A leucine exposed on a target helix, with other leucines nearby and an asparagine one turn away, marked the binding site on this CheY-like chemotaxis protein from Leeuwenhoekiella. The binder was a 68-residue helical minibinder.

Target sequence: MPETPTTLSVLAVDDNKLNLILLSQLLKLLGLSSDLAYSGAEAIEKAKFNDYQVIFMDIHMPEIDGFMATQEIRKYNQDVLIFALSADTTKPAIQKGLKSGMNAYLSKPITKDRLVAVLKEYLGDAIISLSA

Starting binder sequence: QSREQLYEDILIMKQILQIILEEIDELEAMKPKTEDERKKKRKDYINARQQYEVQSRDYREKVRKYLQ

A model of the two together, with the target as the first chain:
């Protein structure tokens, strides 16, 4: 009988609707739900007024990109885990993400296995009671 | 993992594939009018096709486990 896991507070950020829906459904396979933000500005706003434990942050968004959004959130919250999502996996891009305050930098397209891996790495096995 | 849980996962994954296919259909029907719109359509189409490849592979694997 499945039990509801601890309520992990997750924010998913991407200006592409398909990417957000896909990420939310992949999280659903893990027994997790998420809030959605469709811009860097919305992400900053939601992160200011909610205590998210994890933010999946798209990098390339118009106006306020993921790097800028991360820097703004870090002014108020040093503890939230922020994971970059990007098709650009060049060394300079990854370095810039980490310098902005991101905890990890994940490649697109995102998969269930990669989500499991990063969540286990930063939050431990108990947060995701998933059999292989 | 129970067969009920495997089945429920398969339903979610099937919905994921359906959502991607609907996006591809919408993109194929789109008539871009500027070069910026053309570039965006191409980028979004490549993104949707890459997601379909990844998610369809995972779907087939889950179905294979369910049928064993």
């Amino acid at each position: 009988m499945p039990e509801t896991p601890t309520t992990l507070s997750v924010l998913a950020v991407d200006d592409n609707k398909l990417n957000l829906i896909l990420l939310s459904q992949l999280l659903k396979l893990l027994g997790l739900s998420s809030d959605l933000a469709y811009s860097g500005a919305e992400a900053i706003e939601k992160a200011k007024f909610n205590d998210y434990q994890v933010i999946f942050m798209d990098i390339h968004m118009p106006e306020i990109d993921g790097f800028m959004a991360t820097q703004e959130i870090r002014k108020y919250n040093q503890d939230v885990l922020i994971f970059a999502l990007s098709a650009d996996t060049t060394k300079p891009a990854i370095q810039k993400g980490l310098k902005s305050g991101m905890n990890a930098y994940l490649s697109k397209p995102i998969t269930k296995d990669r989500l499991v891996a990063v969540l286990k790495e930063y939050l431990g096995d108990a947060i995701i009671s998933l059999s292989a | 993992q129970s067969r009920e849980q495997l089945y429920e996962d398969i339903l979610i994954m099937k919905q994921i594939l359906q959502i991607i296919l609907e996006e591809i259909d919408e993109l194929e029907a789109m008539k871009p009018k500027t070069e910026d719109e053309r570039k965006k359509k191409r980028k979004d189409y490549i993104n949707a096709r890459q997601q379909y490849e990844v998610q369809s592979r995972d779907y087939r694997e889950k179905v294979r486990k369910y049928l064993q």

All structures and effects came from computation, and none was measured experimentally.

That leucine, target L22, lay between binder I20 and Q51. Binder helix 1 ran along target L18, I21, L22, Q25, K28 and L29, while helix 2 reached target N19 and the loop from P109 to T111. Each mutant was compared with the baseline, the best design up to that point.

## Mutant 1: Q51N

Q51N was expected to help binding. Binder residue 51 rested against target L22 both before and after, while binder I12 lost its contact with target K28. Asparagine keeps the amide on a side chain one carbon shorter, which may have fitted this spot better, although the contacts showed no clear gain. The mutant became the baseline.

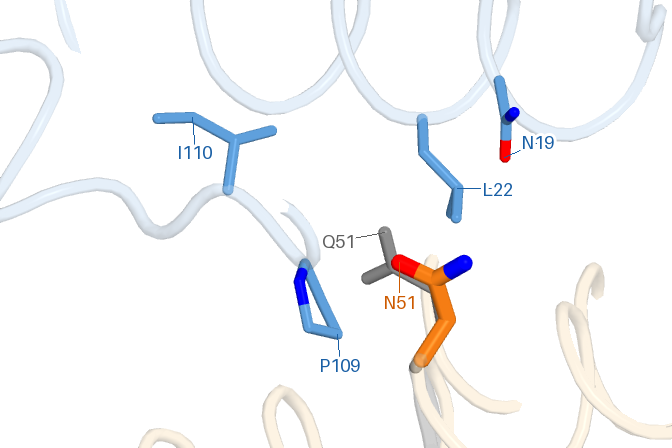
Q51N near target N19, L22, P109 and I110, with the old side chain gray, the new one orange and target residues blue. Only one of the repeated predictions is pictured each time, with dashes for its possible hydrogen bonds; a bond that most other predictions lack is treated as absent in the text.

## Mutant 2: I12N+A48F+K62V

I12N+A48F+K62V was expected to hurt badly, and no reliable binding arrangement emerged. Binder I12 had lain against target L29, A48 had grazed target L18, and K62 had sat near the similarly charged target K112. Lost hydrophobic contact at 12 or crowding at 48 could have outweighed any relief of repulsion, but the mutations could not be separated.

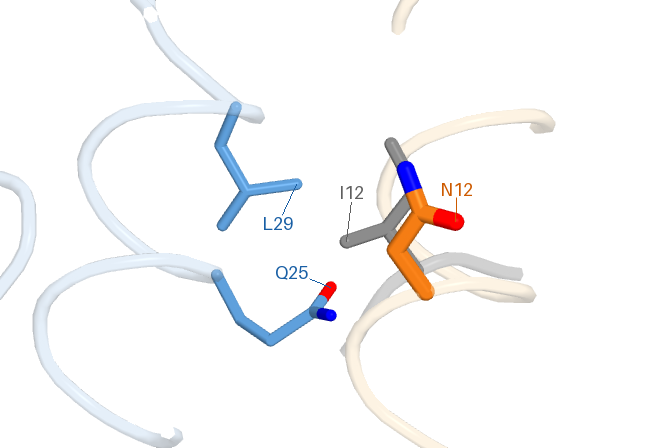
I12N beside target Q25 and L29.

## Mutant 3: I20L

Despite its conservative chemistry, I20L was expected to hurt. The helix 1 isoleucine had touched target L22, and leucine kept that contact while also reaching L18. The added contact brought no benefit, perhaps because leucine's branch, farther from the backbone, fitted this surface less well.

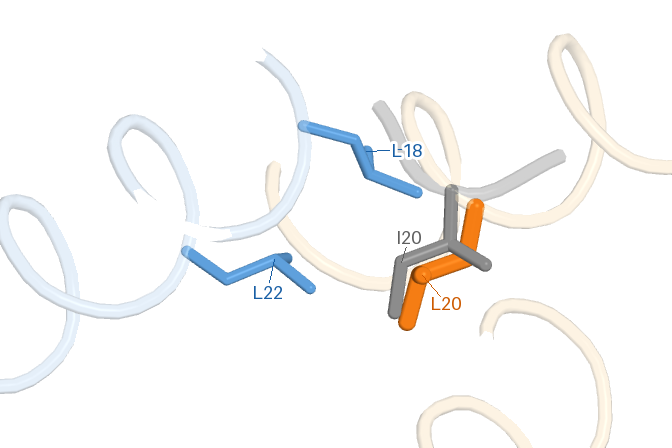
I20L with target L18 and L22.

## Mutant 4: N51R

A large loss of binding was expected from N51R. The asparagine had sat against target L22, whereas with arginine the binder could not be placed confidently. A long, charged side chain was probably hard to accommodate beside that leucine.

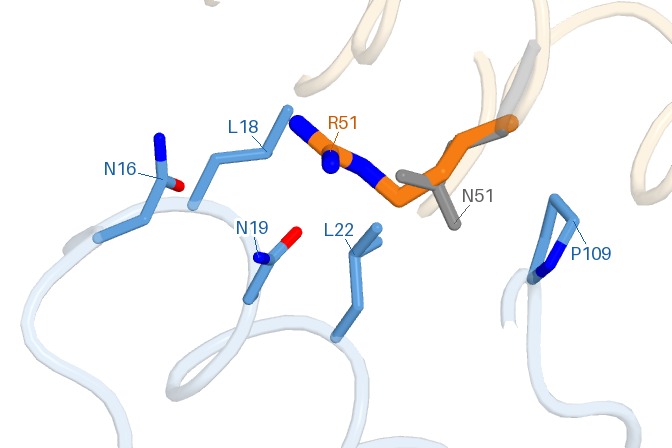
N51R laid onto the earlier design's pose, among target N16, L18, N19, L22 and P109.

## Mutant 5: I20V+E23R+Q55D

Together, I20V+E23R+Q55D were expected to hurt severely, leaving no dependable model of the complex. Binder I20 and E23 had contacted target L22 and L18, respectively, and Q55 had hydrogen-bonded to the backbone of target I110. Valine and aspartate might have been too short to keep those interactions, and arginine reversed a charge, but no single cause could be assigned.

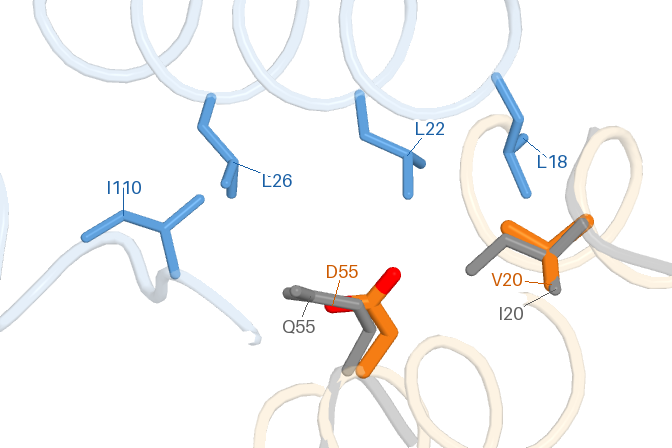
Q55D and I20V superimposed on the earlier design's pose, with target L18, L22, L26 and I110.

## Mutant 6: V54I+Q55E+D58N

The helix 2 combination V54I+Q55E+D58N was also expected to hurt greatly, with the binding mode left uncertain. Binder V54 had met target P109, Q55 had bonded to the I110 backbone, and D58 had skimmed T111 and K112. Unlike glutamine, charged glutamate cannot donate a hydrogen bond. This was one possible explanation, alongside the extra bulk at 54 and the lost charge at 58.

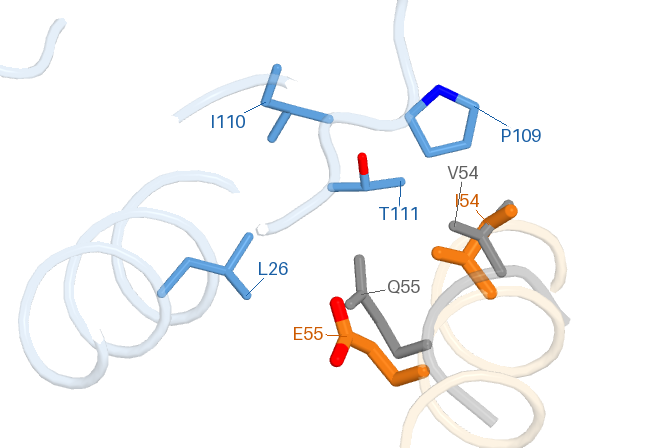
V54I and Q55E beside target L26, P109, I110 and T111.

## Mutant 7: I16W

I16W was expected to hurt. In place of isoleucine's contact with target Q25, tryptophan spread across L22, Q25, L26 and L29. Binder N51 gained target P109, and K62 moved away from target K112, but binder D9 and I19 lost their contacts with target L29 and I21. The rigid ring may have covered its own patch at the expense of the rest of helix 1.

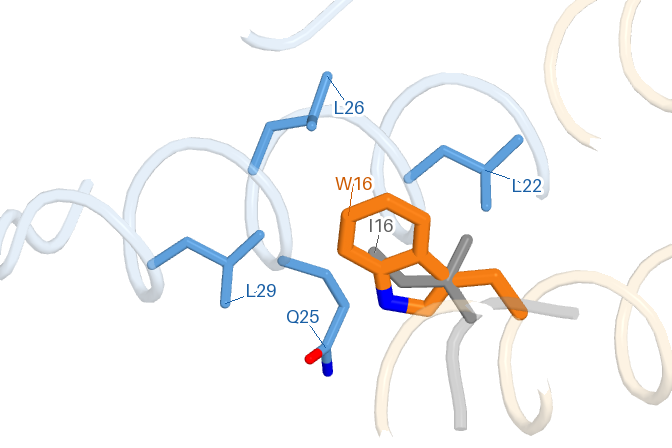
I16W against target L22, Q25, L26 and L29.

## Mutant 8: Q50A

Q50A was expected to make little difference. Glutamine and alanine each only brushed target P109, suggesting that this helix 2 side chain contributed little. The baseline kept Q50.

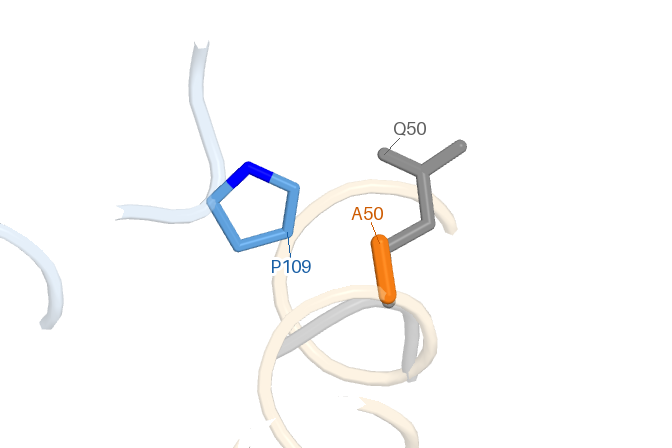
Q50A next to target P109.

## Mutant 9: I19M+N51F+D58N

With I19M+N51F+D58N, binding was expected to suffer heavily, and no trustworthy complex was obtained. Binder I19 had contacted target I21, N51 had contacted L22, and D58 had lain at the edge of T111 and K112. A bulky ring at 51 was a plausible cause, given the arginine result, but it was not tested alone.

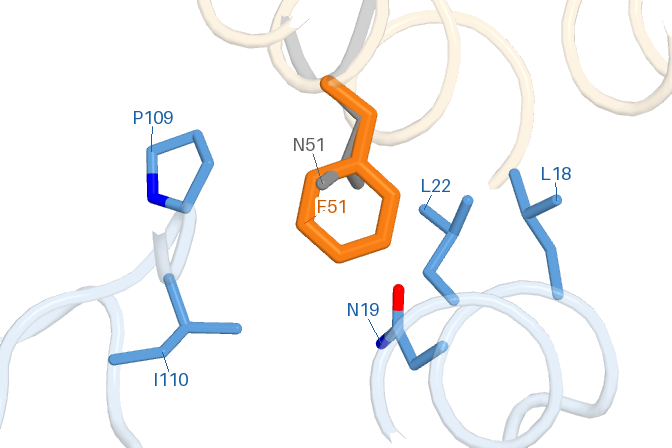
N51F overlaid on the earlier design's pose, with target L18, N19, L22, P109 and I110.

## Mutant 10: N51M

N51M was expected to hurt substantially. Methionine kept asparagine's contact with target L22 and added L18 and N19, while binder I16 also reached L22. These contacts did not account for the loss. Taken with the glutamine and arginine variants, the result suggested that position 51 suited a compact polar side chain, despite the neighboring leucines.

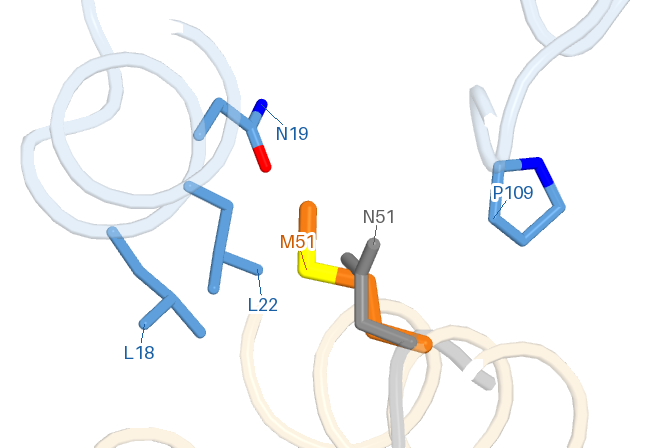
N51M among target L18, N19, L22 and P109.

## Mutant 11: Q5E

No appreciable effect was expected from Q5E. Neither residue, near the start of helix 1, made a persistent contact with the target, so the new charge apparently had little to act on. The mutation was not retained.

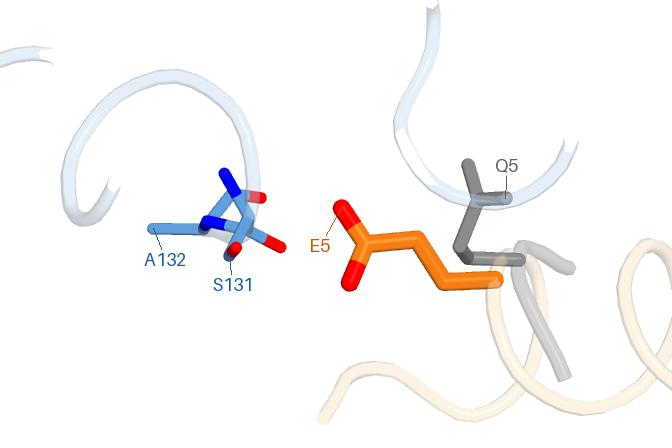
Q5E with target S131 and A132.

## Mutant 12: D44K+N51S+V54G

D44K+N51S+V54G was expected to hurt markedly, and the binder's position became unreliable. In the baseline, binder D44 hydrogen-bonded to target N16, while N51 and V54 lay against target L22 and P109. The mutant replaced an acceptor with a positive charge, shortened residue 51 and introduced glycine, which tends to destabilize helices. Any of these could have contributed.

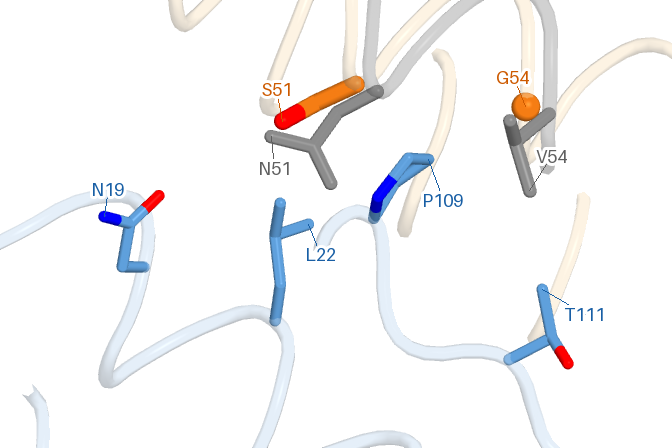
N51S and V54G near target N19, L22, P109 and T111.

## Mutant 13: N47L

N47L was expected to hurt. The helix 2 asparagine had hydrogen-bonded to target N19, which a leucine side chain cannot do. The binder shifted, and L47 met target K108 instead. Binder I12 gained target Q25 and K28, and I16 gained L22, but I20 and E23 came off L22 and L18, and the salt bridge from binder D9 to target K112 was lost. The hydrogen bond therefore seemed to help hold the binder in register.

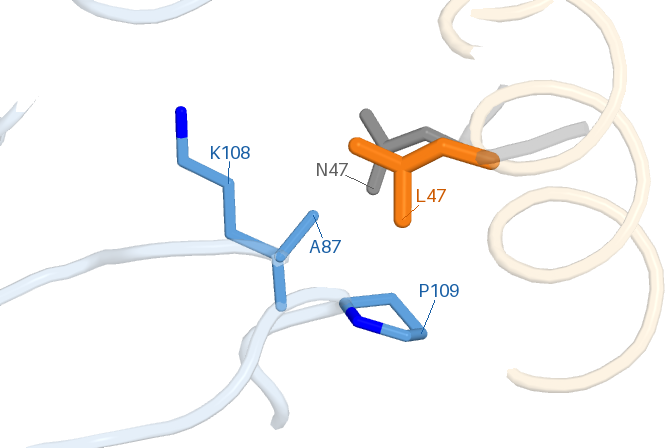
N47L with the old binder laid onto the new pose, showing target A87, K108 and P109.

## Mutant 14: E8R+E53S+Q55H

E8R+E53S+Q55H was expected to help. Binder positions 8 and 53 had no lasting target contact before or after. Histidine at 55 gave up the hydrogen bond to the target I110 backbone and lightly touched L26, P109, I110 and T111. Binder I16 gained target L26 and N51 gained P109, while the like-charge pairing of binder K62 with target K112 gave way to one between binder D58 and target D113.

The histidine may have let both helices settle differently, but its effect was not isolated from the two charge changes. All three mutations entered the baseline.

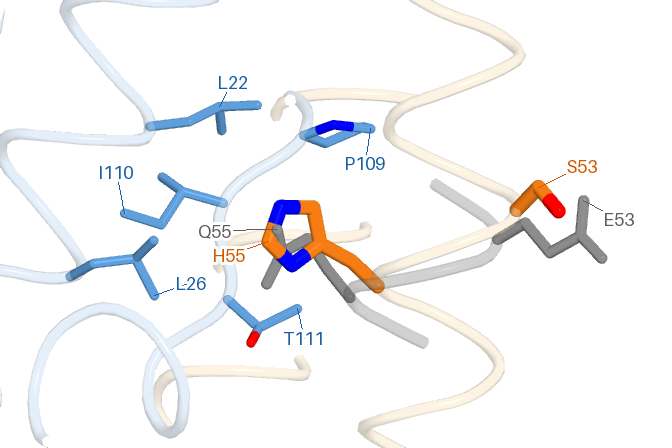
Q55H and E53S, shown with target L22, L26, P109, I110 and T111.

## Mutant 15: I16M

A gain in binding was expected from I16M. Methionine preserved isoleucine's contacts with target Q25 and L26 and extended to L22. Binder D58 moved away from target D113, although binder K62 also lost a salt bridge to that residue. A flexible, unbranched side chain probably reached the leucines without the disruption seen with tryptophan. M16 was carried forward.

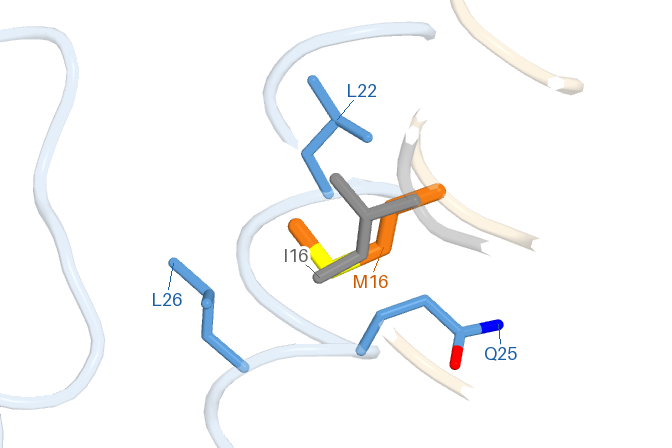
I16M against target L22, Q25 and L26.

## Mutant 16: A48V

A48V was expected to hurt. Alanine had made only glancing contact with target L18, whereas valine sat firmly against it. The contact alone did not explain the outcome, though crowding or valine's weaker helix preference might have. A48 was kept.

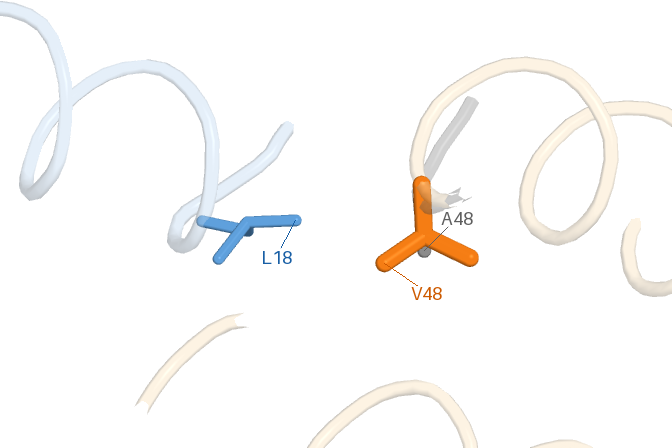
A48V beside target L18.

## The final design and what the target favored

The best design overall was mutant 15, carrying E8R+I16M+Q51N+E53S+Q55H. It was expected to bind far better than the starting design, and its interface was modelled with confidence.

Final binder sequence: QSREQLYRDILIMKQMLQIILEEIDELEAMKPKTEDERKKKRKDYINARQNYSVHSRDYREKVRKYLQ

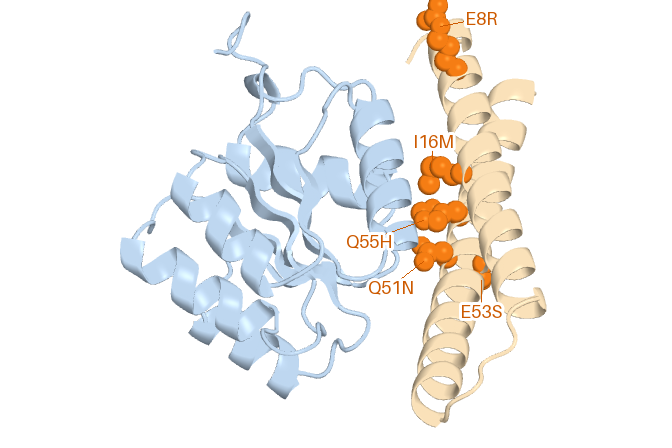
The final complex, with the target pale blue, the binder pale orange and side chains that differ from the start as orange spheres.

On binder helix 1, the predictions favored hydrophobic side chains matched in shape to the target helix: flexible M16 across target L22, Q25 and L26, and isoleucine at 20 against L22. Binder I12, I19 and E23, never changed alone, extended this surface over target L29, I21 and L18, and D9 formed a salt bridge with target K112.

On helix 2, they favored compact amides at 47 and 51, both hydrogen-bonded to target N19 in the final model, with N51 also touching L22 and P109. A small residue suited position 48. Binder D44 bonded to target N16, V54 covered P109 and H55 met L26, although their individual contributions remained unresolved, as did the cost of binder K62 lying near target K112. Positions 5 and 50 tolerated the changes tried.

The predictions argued against tryptophan at 16, leucine at 20 or 47, valine at 48, and long side chains at 51, whether charged or hydrophobic. Acidic residues at 55 were suspect, but appeared only in combinations. Overall, close fit and preserved hydrogen bonds around target N19 were favored over simply adding hydrophobic contact.